# Tuning an antibody interface against a DUF3227 protein

The starting design is an antibody Fv, a pair of heavy-chain and light-chain variable domains, modelled against a DUF3227 domain-containing protein from a Candidatus Bathyarchaeota archaeon. Every structure and outcome here is computed, and none is measured.

Target sequence: MDEFERLLLKTIDETLRYTFGDVTTQAIYDYLEKKSCPISEIPRKLNTFSIELRMILGTGRRQILGSAAILEKTILKKLCLKLGIEFNEKGPVVFSDYIKKLREVYNHGKVRKF

Starting design: VH: EVQLQESGPSLVKPSQTLSLTCSVTGDSITSGFWSWIRKFPGNKLEYMGYINFSGSARYHPSLKSRISITRDTSKNQYYLQLNSVTTEDTATYYCARQPLDYWGQGTSVTVSS VL: DIVLTQSPATLSVTPGDSVSLSCRASQSGILDIHWYQQKSHESPRLLIKYNSELVSGIPSRFSGSGSGTDFTLSINSVETEDFGMYFCQQDDYYLFTFGGGTKLEIK

This is the structural model for those sequences.
Amino acid sequence: MDEFERLLLKTIDETLRYTFGDVTTQAIYDYLEKKSCPISEIPRKLNTFSIELRMILGTGRRQILGSAAILEKTILKKLCLKLGIEFNEKGPVVFSDYIKKLREVYNHGKVRKF
Amino acid sequence: EVQLQESGPSLVKPSQTLSLTCSVTGDSITSGFWSWIRKFPGNKLEYMGYINFSGSARYHPSLKSRISITRDTSKNQYYLQLNSVTTEDTATYYCARQPLDYWGQGTSVTVSS
Amino acid sequence: DIVLTQSPATLSVTPGDSVSLSCRASQSGILDIHWYQQKSHESPRLLIKYNSELVSGIPSRFSGSGSGTDFTLSINSVETEDFGMYFCQQDDYYLFTFGGGTKLEIK
């Protein structure tokens, strides 16, 4: 797992725990594992993560109004904060597409790892 | 080889603004993340904040109302401003490159009337 | 915000003793804890990264472990050059947090 994937995974984990608490977050992870999306694979299976998150939390009528879409937007906003860029409300709607753009920002920054 | 050097006043009066400069050679501050850290007389370390490759800064929550980190890319320097200082801000101030592999020598700052 | 609480504040040992230094996080999660040694008049030196990865060039008597909220730096058979301050540091992605430190001193 590269450094950007670890940043993403920690940000997802922080968001889930803040939103749902530890017990519910673990239940979400147990469900995802049964769907072939264990924690370590989430950064490489973002479409699966997004789909299964909607199955668990409901999508509402539209991504903007659904609880899964709100959670994904929260994750994106936290990532933008960590990378020091402004969240773009007009950016990609699909979660994995926005993450791909954020990876490009990360790579351009030449961020050093431990 | 990367080198960082702090400069600024060694004595600041309470309620004034502490201003420090970090001069960087051997690397560009337009890459990665660049930090300010301080060490208090009791050997406690506090991470104060950073400025990153895009010029964006983040600050430790305890300081966020008083701190500003800025840069001048043409001089390859970045700066600390700490407003409204008290005697509790007396410390050795370090600049460092993330992931804290290169540190300046530190500059001692005393806040006293 | 995550607070790191290190214990004990001071640990007095004889060279050859094996010791464990504690770092406790105020919140659980996927945490990256790094461990530093700082001797008098020196900058901190990284010993352990990502909870348990030994940094190249650091003696194998140092090891890190832990998960959840409890993290440990272990020194197997303390040597005289090991005395000094030890800090754990949480990596909240670029906005770091240090623990209060543990002083390892000769008994």
């Amino acid at each position: 797992m590269d450094e950007f994937e670890r940043l993403l995974l920690k940000t997802i984990d922080e968001t889930l725990r803040y939103t749902f608490g530890d017990v519910t977050t673990q239940a979400i992870y147990d469900y995802l594992e049964k769907k072939s999306c264990p924690i370590s694979e989430i950064p490489r299976k973002l479409n699966t993560f997004s789909i299964e998150l909607r199955m668990i939390l409901g999508t509402g009528r539209r991504q903007i109004l659904g609880s899964a879409a709100i959670l994904e937007k929260t994750i994106l906003k936290k990532l933008c904060l960590k990378l020091g860029i402004e969240f773009n409300e007009k950016g990609p709607v699909v979660f994995s597409d926005y993450i791909k753009k954020l990876r490009e920002v990360y790579n351009h920054g030449k961020v050093r790892k431990f | 080889e990367v080198q960082l050097q702090e400069s600024g006043p060694s004595l600041v009066k309470p309620s004034q603004t502490l201003s420090l400069t970090c001069s960087v050679t051997g690397d560009s501050i337009t890459s990665g993340f660049w930090s300010w850290i301080r060490k208090f007389p009791g050997n406690k370390l506090e991470y104060m904040g950073y400025i990153n490759f895009s010029g964006s800064a983040r600050y430790h929550p305890s300081l966020k109302s008083r701190i500003s980190i800025t840069r001048d890319t043409s001089k390859n320097q970045y700066y600390l401003q700490l407003n409204s200082v008290t005697t509790e801000d007396t410390a050795t101030y370090y600049c460092a490159r993330q992931p804290l592999d290169y540190w300046g020598q530190g500059t001692s700052v005393t806040v006293s009337s | 915000d995550i607070v790191l609480t290190q214990s004990p504040a001071t640990l007095s040992v004889t060279p050859g003793d094996s010791v464990s230094l504690s770092c406790r996080a105020s919140q659980s999660g996927i945490l990256d804890i790094h461990w530093y040694q700082q001797k008098s008049h020196e900058s901190p030196r990284l010993l352990i990264k990502y909870n348990s990865e030994l940094v190249s060039g650091i003696p194998s008597r140092f090891s890190g472990s832990g998960s959840g909220t409890d993290f440990t730096l272990s020194i197997n058979s303390v040597e005289t050059e090991d005395f000094g301050m030890y800090f754990c540091q949480q990596d909240d992605y670029y906005l770091f947090t240090f623990g209060g430190g543990t002083k390892l001193e000769i008994k």

Numbering runs sequentially along each chain rather than following an antibody convention. Binder residues are labelled heavy-chain or light-chain, and all others belong to the target.

Heavy-chain CDR-H2 hydrogen-bonds to the target backbone from Lys82 to Gly84, while heavy-chain Phe53 rests on Val105, Gly109 and Val111. The light chain meets the helix bearing Arg6, Lys10 and Asp13, and both chains surround the terminal Phe114. Each mutant is compared with the baseline, the best design so far.

## 1. Heavy-chain N52K + light-chain K49N

These mutations, when placed in the baseline, are predicted to shift binding very unfavorably. Heavy-chain Asn52 normally hydrogen-bonds to the backbone of Leu83, and light-chain Lys49 to that of Phe114. Changing their lengths could break either bond, but the mutant has no reliable pose, and the two effects cannot be separated.

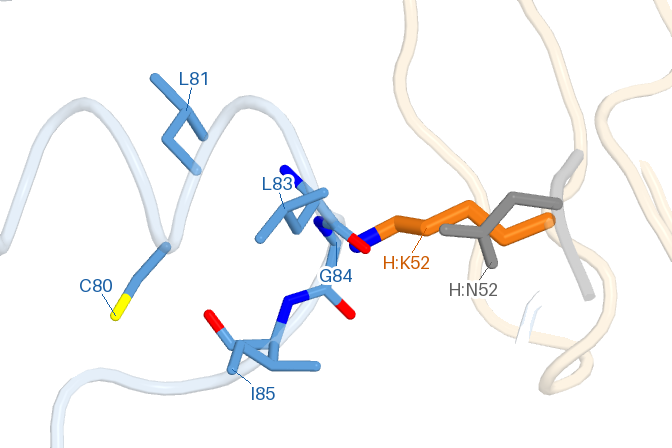
Heavy-chain N52K overlaid on the baseline pose near Leu83 and Gly84, with the old side chain gray, the new one orange and target residues blue. In every panel, a dashed line is a polar contact in that particular model; only those that persist from model to model count as bonds in the text.

## 2. Light-chain K49W

Light-chain K49W produces much looser predicted binding than the baseline. The framework lysine both lies against Phe114 and bonds to its backbone. Tryptophan lacks that flexible reach and positive charge, a plausible explanation, although the mutant's placement is uncertain.

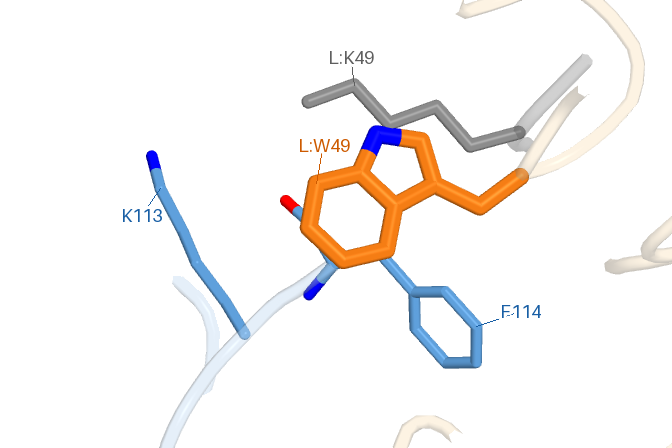
Light-chain K49W overlaid on the baseline pose beside Lys113 and Phe114.

## 3. Heavy-chain F53Y

In the presence of heavy-chain F53Y, modelled binding appears diminished. The original ring covers Val105, Gly109 and Val111. No dependable pose emerges, but this nonpolar patch may offer the added hydroxyl no partner to replace water.

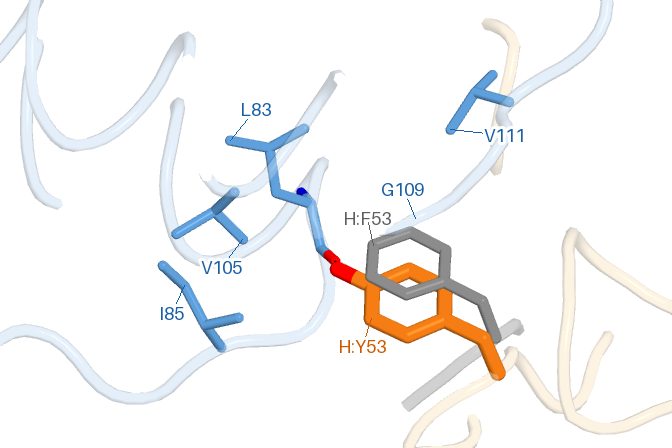
Heavy-chain F53Y with Val105, Gly109 and Val111.

## 4. Light-chain K49V + D91Y

This mutant's predicted affinity probably sinks below the baseline. Valine cannot reproduce the side-chain hydrogen bond from light-chain Lys49 to Phe114. Light-chain Asp91 bonds to Lys10 through its backbone, which tyrosine retains but might displace. With the pose unresolved, either mutation could be responsible.

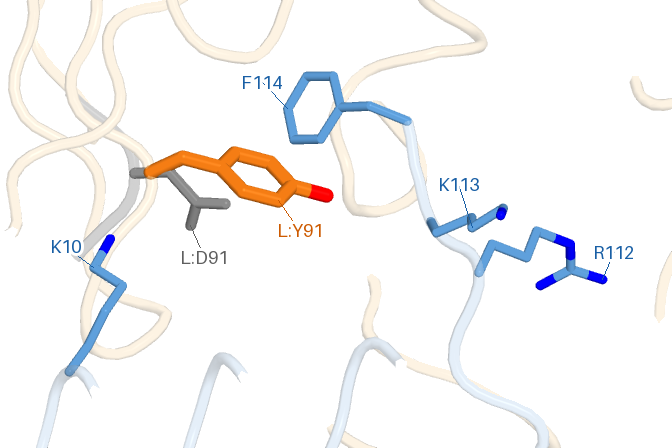
Light-chain D91Y overlaid on the baseline pose near Lys10 and Phe114.

## 5. Heavy-chain S56R

Heavy-chain S56R leaves predicted binding about where it was. Arginine still touches Gly84 but gives up serine's hydrogen bond to its backbone, and light-chain Asp32 no longer packs against Lys10. The serine bond therefore seems dispensable. The baseline is unchanged.

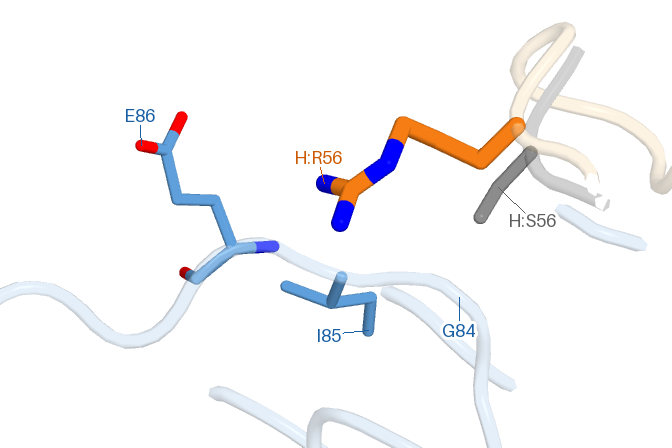
Heavy-chain S56R beside Gly84, Ile85 and Glu86.

## 6. Heavy-chain F53L + light-chain Y94F

Together these mutations produce looser computed binding. Both original rings contact Val111. Leucine offers less flat surface at heavy-chain position 53, and phenylalanine removes the hydroxyl at light-chain position 94. Either could matter, and the model is too uncertain to show new contacts.

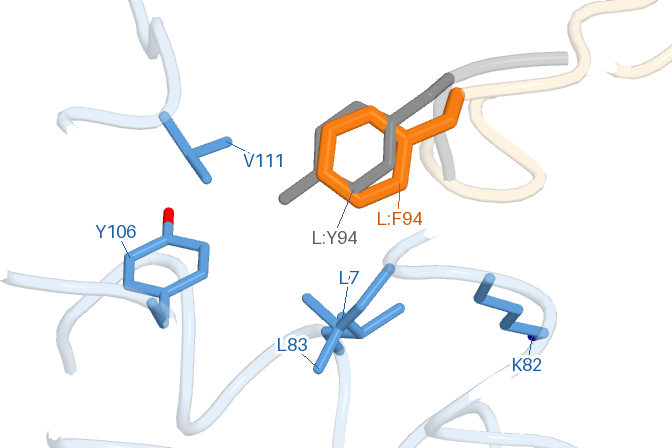
Light-chain Y94F with Leu7, Lys82 and Val111.

## 7. Light-chain G29L

With light-chain G29L, predicted binding appears sharply diminished, and no convincing pose is found. The glycine only grazes Asp13 and Arg17, so lost contacts explain little. CDR-L1 may need glycine's small size or backbone freedom to seat the neighboring light-chain Ile30 on the target helix.

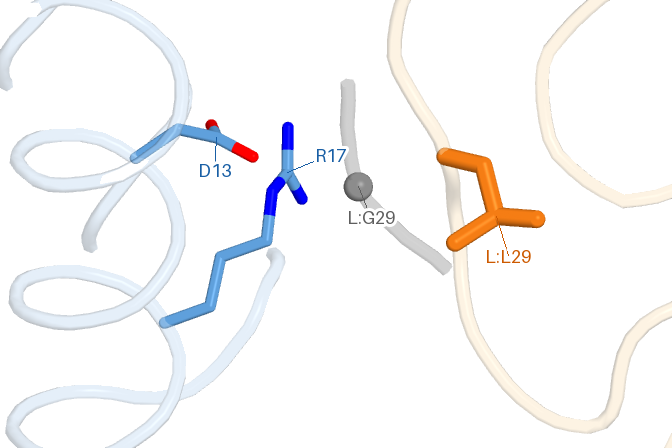
Light-chain G29L overlaid on the baseline pose near Asp13 and Arg17.

## 8. Heavy-chain S31G + light-chain Y94R

The predicted affinity probably falls far below the baseline. Heavy-chain Ser31 originally touches Lys110, and light-chain Tyr94 touches Val111. Glycine removes a side chain, while arginine brings positive charge toward an already basic region. Both are plausible costs, though the mutant cannot be placed reliably.

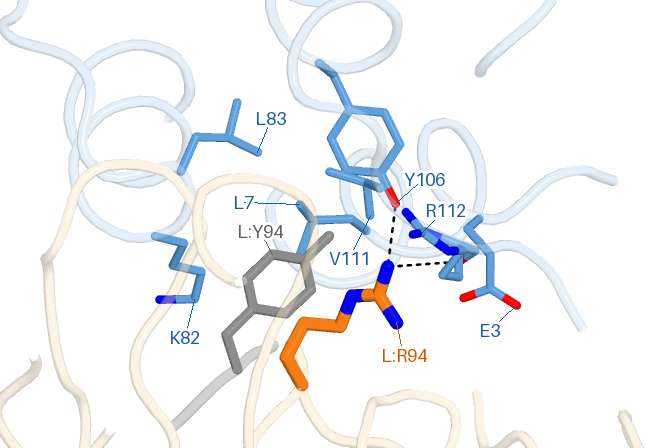
Light-chain Y94R with Lys82, Val111 and Arg112.

## 9. Heavy-chain F33M

Placed in the baseline, heavy-chain F33M leaves computed binding essentially unchanged and is not retained. Phenylalanine packs against Val111, whereas methionine only brushes Val111 and Lys82. Heavy-chain Ser54 also loses its bond to Gly84. Neither original contact appears essential.

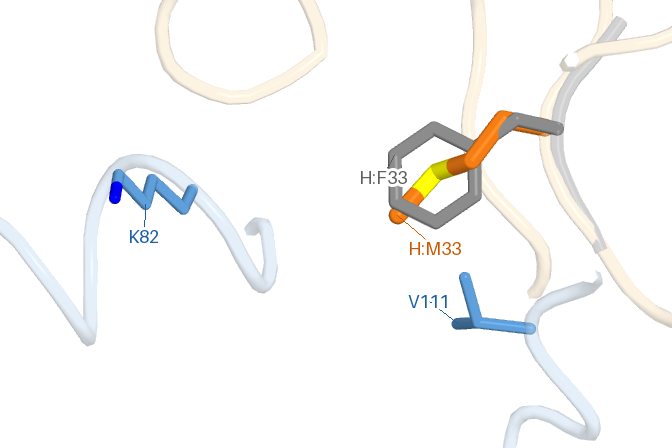
Heavy-chain F33M beside Lys82 and Val111.

## 10. Heavy-chain F53K

Heavy-chain F53K produces far looser predicted binding, with no trustworthy pose. Lysine replaces the ring over Val105, Gly109 and Val111 with a flexible, charged chain. Burying charge is costly, and the result suggests again that this patch prefers a broad hydrophobic surface.

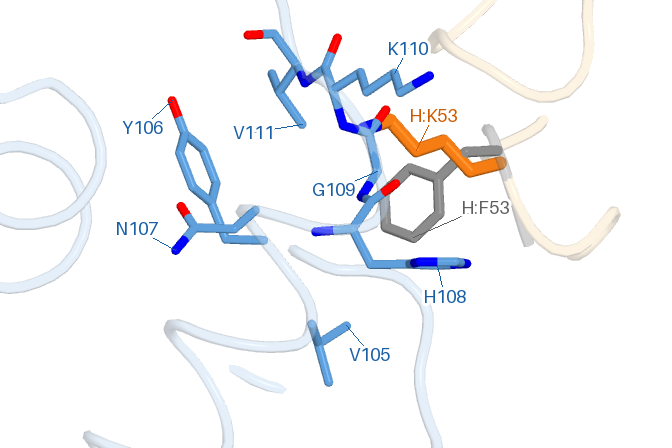
Heavy-chain F53K overlaid on the baseline pose near Val105, Gly109 and Val111.

## 11. Heavy-chain P99R

In the presence of heavy-chain P99R, predicted binding appears enhanced. The CDR-H3 proline lies against Lys113 and Phe114. Arginine keeps the Phe114 contact and reaches Glu3 to form a salt bridge, a likely source of the gain.

Elsewhere, light-chain Ile30 gains a backbone hydrogen bond to Lys10, while heavy-chain Ser54 loses its Gly84 bond and light-chain Tyr94 leaves Val111. This mutant becomes the baseline.

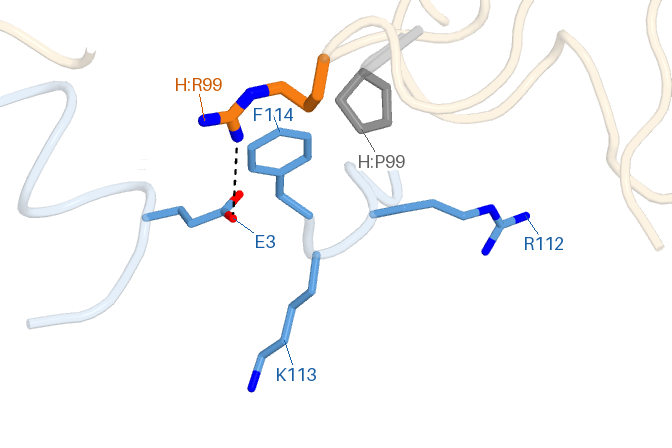
Heavy-chain P99R with Glu3, Lys113 and Phe114.

## 12. Heavy-chain G32Y + light-chain D92I

This mutant's computed affinity probably sinks well below the new baseline. Tyrosine packs against Lys110 and Arg112, but glycine's backbone-to-backbone hydrogen bond with Gly109 disappears. Isoleucine removes an unfavorable charge near Glu14, yet sacrifices the salt bridge that light-chain Asp92 now makes with Lys82. Light-chain Ile30 also loses its bond to Lys10. The lost polar contacts seem to outweigh the gains, though neither mutation is tested alone.

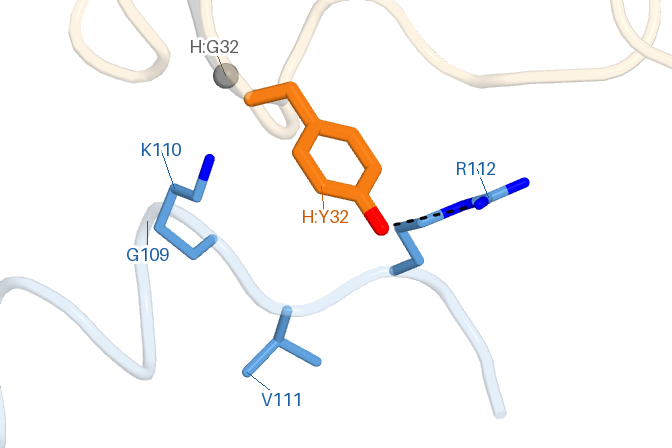
Heavy-chain G32Y beside Gly109, Lys110 and Arg112.

## 13. Heavy-chain F53W + S56T

These mutations shift predicted binding favorably. In the current baseline, heavy-chain Phe53 packs only against Gly109, whereas the larger tryptophan spans Val105, Gly109 and Val111. Threonine turns serine's glancing contact with Gly84 into closer packing.

Heavy-chain Tyr50 gains a hydrogen bond to the Gly84 backbone, and light-chain Tyr93 trades its Lys10 contact for a bond to the Glu3 backbone. Fuller surface coverage plausibly helps, but the credit belongs to the pair, and both mutations carry forward.

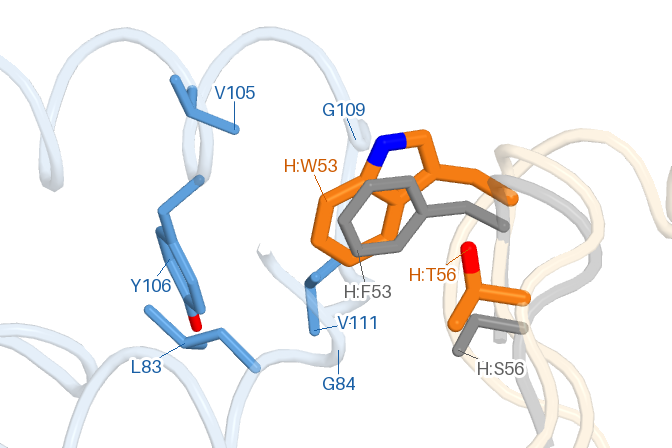
Heavy-chain F53W + S56T with Gly84, Val105, Gly109 and Val111.

## 14. Heavy-chain D101P + light-chain D32L

This pair produces much looser modelled binding than the baseline. Proline loses the contact of heavy-chain Asp101 with Phe114. Leucine still touches Lys10 but cannot make the salt bridges of light-chain Asp32 to Arg6 and Lys10.

Light-chain Glu53 pairs with Arg6 instead, apparently without compensating. Heavy-chain Gly32, Phe33 and Tyr50 also lose contacts with Gly109, Leu83 and Lys82, respectively, suggesting a wider disturbance that either mutation could cause.

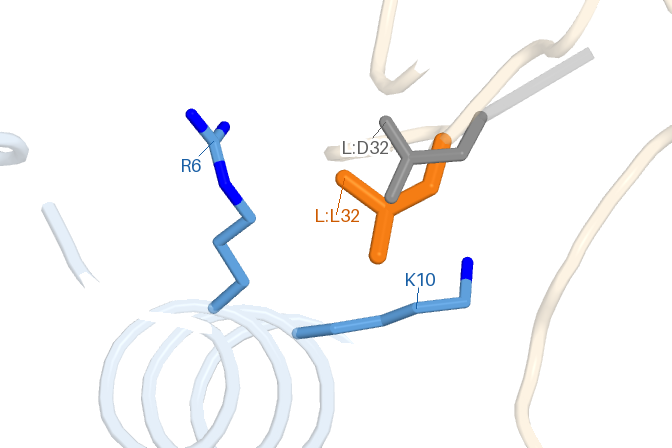
Light-chain D32L beside Arg6 and Lys10.

## 15. Light-chain G29I

With light-chain G29I, computed binding appears greatly diminished. Isoleucine makes no stable target contact, and neighboring light-chain Ile30 loses its packing against Leu9 and Lys10 and its backbone bond to Lys10. Together with the leucine mutant, this suggests that bulk here unseats the loop.

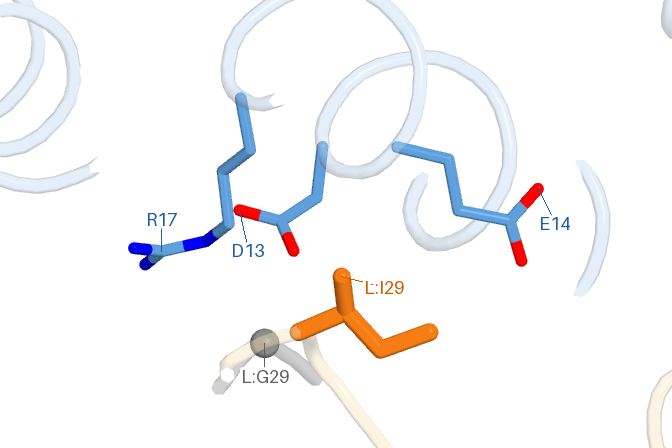
Light-chain G29I near Asp13, Glu14 and Arg17.

## 16. Heavy-chain F33Y + light-chain F96T

The mutant's predicted affinity probably rises above the baseline. Tyrosine preserves the ring's packing against Leu83 and Val111 and adds a hydrogen bond to the Leu83 backbone. Light-chain position 96 has no persistent target contact before or after, so any contribution is presumably indirect.

Heavy-chain Trp53 extends onto Ile85 and Tyr106, and light-chain Asp92 meets Lys10. Meanwhile, the salt bridges from heavy-chain Arg99 to Glu3 and from light-chain Asp32 to Lys10 disappear. The new hydrogen bond is an attractive explanation, but it is not isolated. Both mutations are kept.

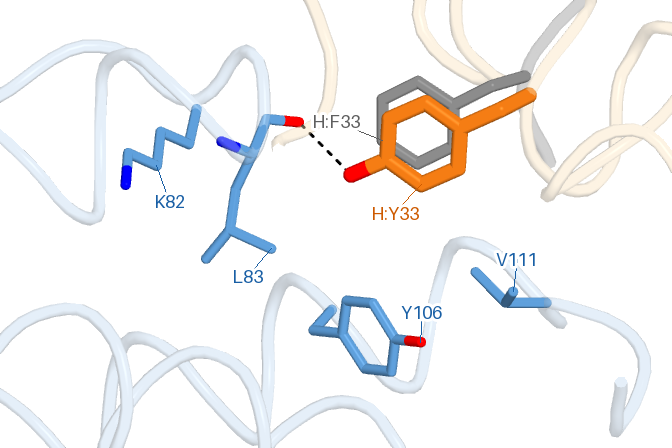
Heavy-chain F33Y with Lys82, Leu83 and Val111.

## The resulting design

The best design combines heavy-chain F33Y + F53W + S56T + P99R with light-chain F96T. It has a confidently modelled interface and is predicted to bind far better than the starting design.

Final design: VH: EVQLQESGPSLVKPSQTLSLTCSVTGDSITSGYWSWIRKFPGNKLEYMGYINWSGTARYHPSLKSRISITRDTSKNQYYLQLNSVTTEDTATYYCARQRLDYWGQGTSVTVSS VL: DIVLTQSPATLSVTPGDSVSLSCRASQSGILDIHWYQQKSHESPRLLIKYNSELVSGIPSRFSGSGSGTDFTLSINSVETEDFGMYFCQQDDYYLTTFGGGTKLEIK

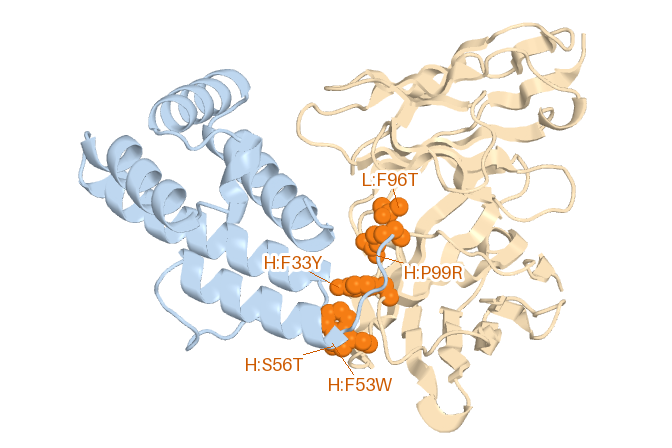
The whole final complex, with the target pale blue, the binder pale orange and side chains that differ from the start as orange spheres.

## What this target asks of a binder

The predictions favor a large, mostly nonpolar aromatic at heavy-chain position 53, covering the patch around Val105 and Val111. Tryptophan fits there, while tyrosine and especially lysine fare poorly. The target backbone from Leu81 to Gly84 suits hydrogen-bond donors, supplied by heavy-chain Tyr33, Tyr50, Asn52 and Arg58. Heavy-chain position 56 is more tolerant.

Around Phe114, the models favor keeping light-chain Lys49 among the nearby rings and placing arginine at heavy-chain position 99, although its Glu3 salt bridge does not persist. The basic Arg6, Lys82 and Arg112 are matched by light-chain Asp32, light-chain Asp92 and heavy-chain Asp27, respectively.

Finally, the predictions favor preserving close backbone approaches: light-chain Gly29 and Ile30 along the helix and, on less direct evidence, heavy-chain Gly32 against Gly109. Avoid adding bulk at these glycines or exchanging salt-bridging aspartates for hydrophobic residues.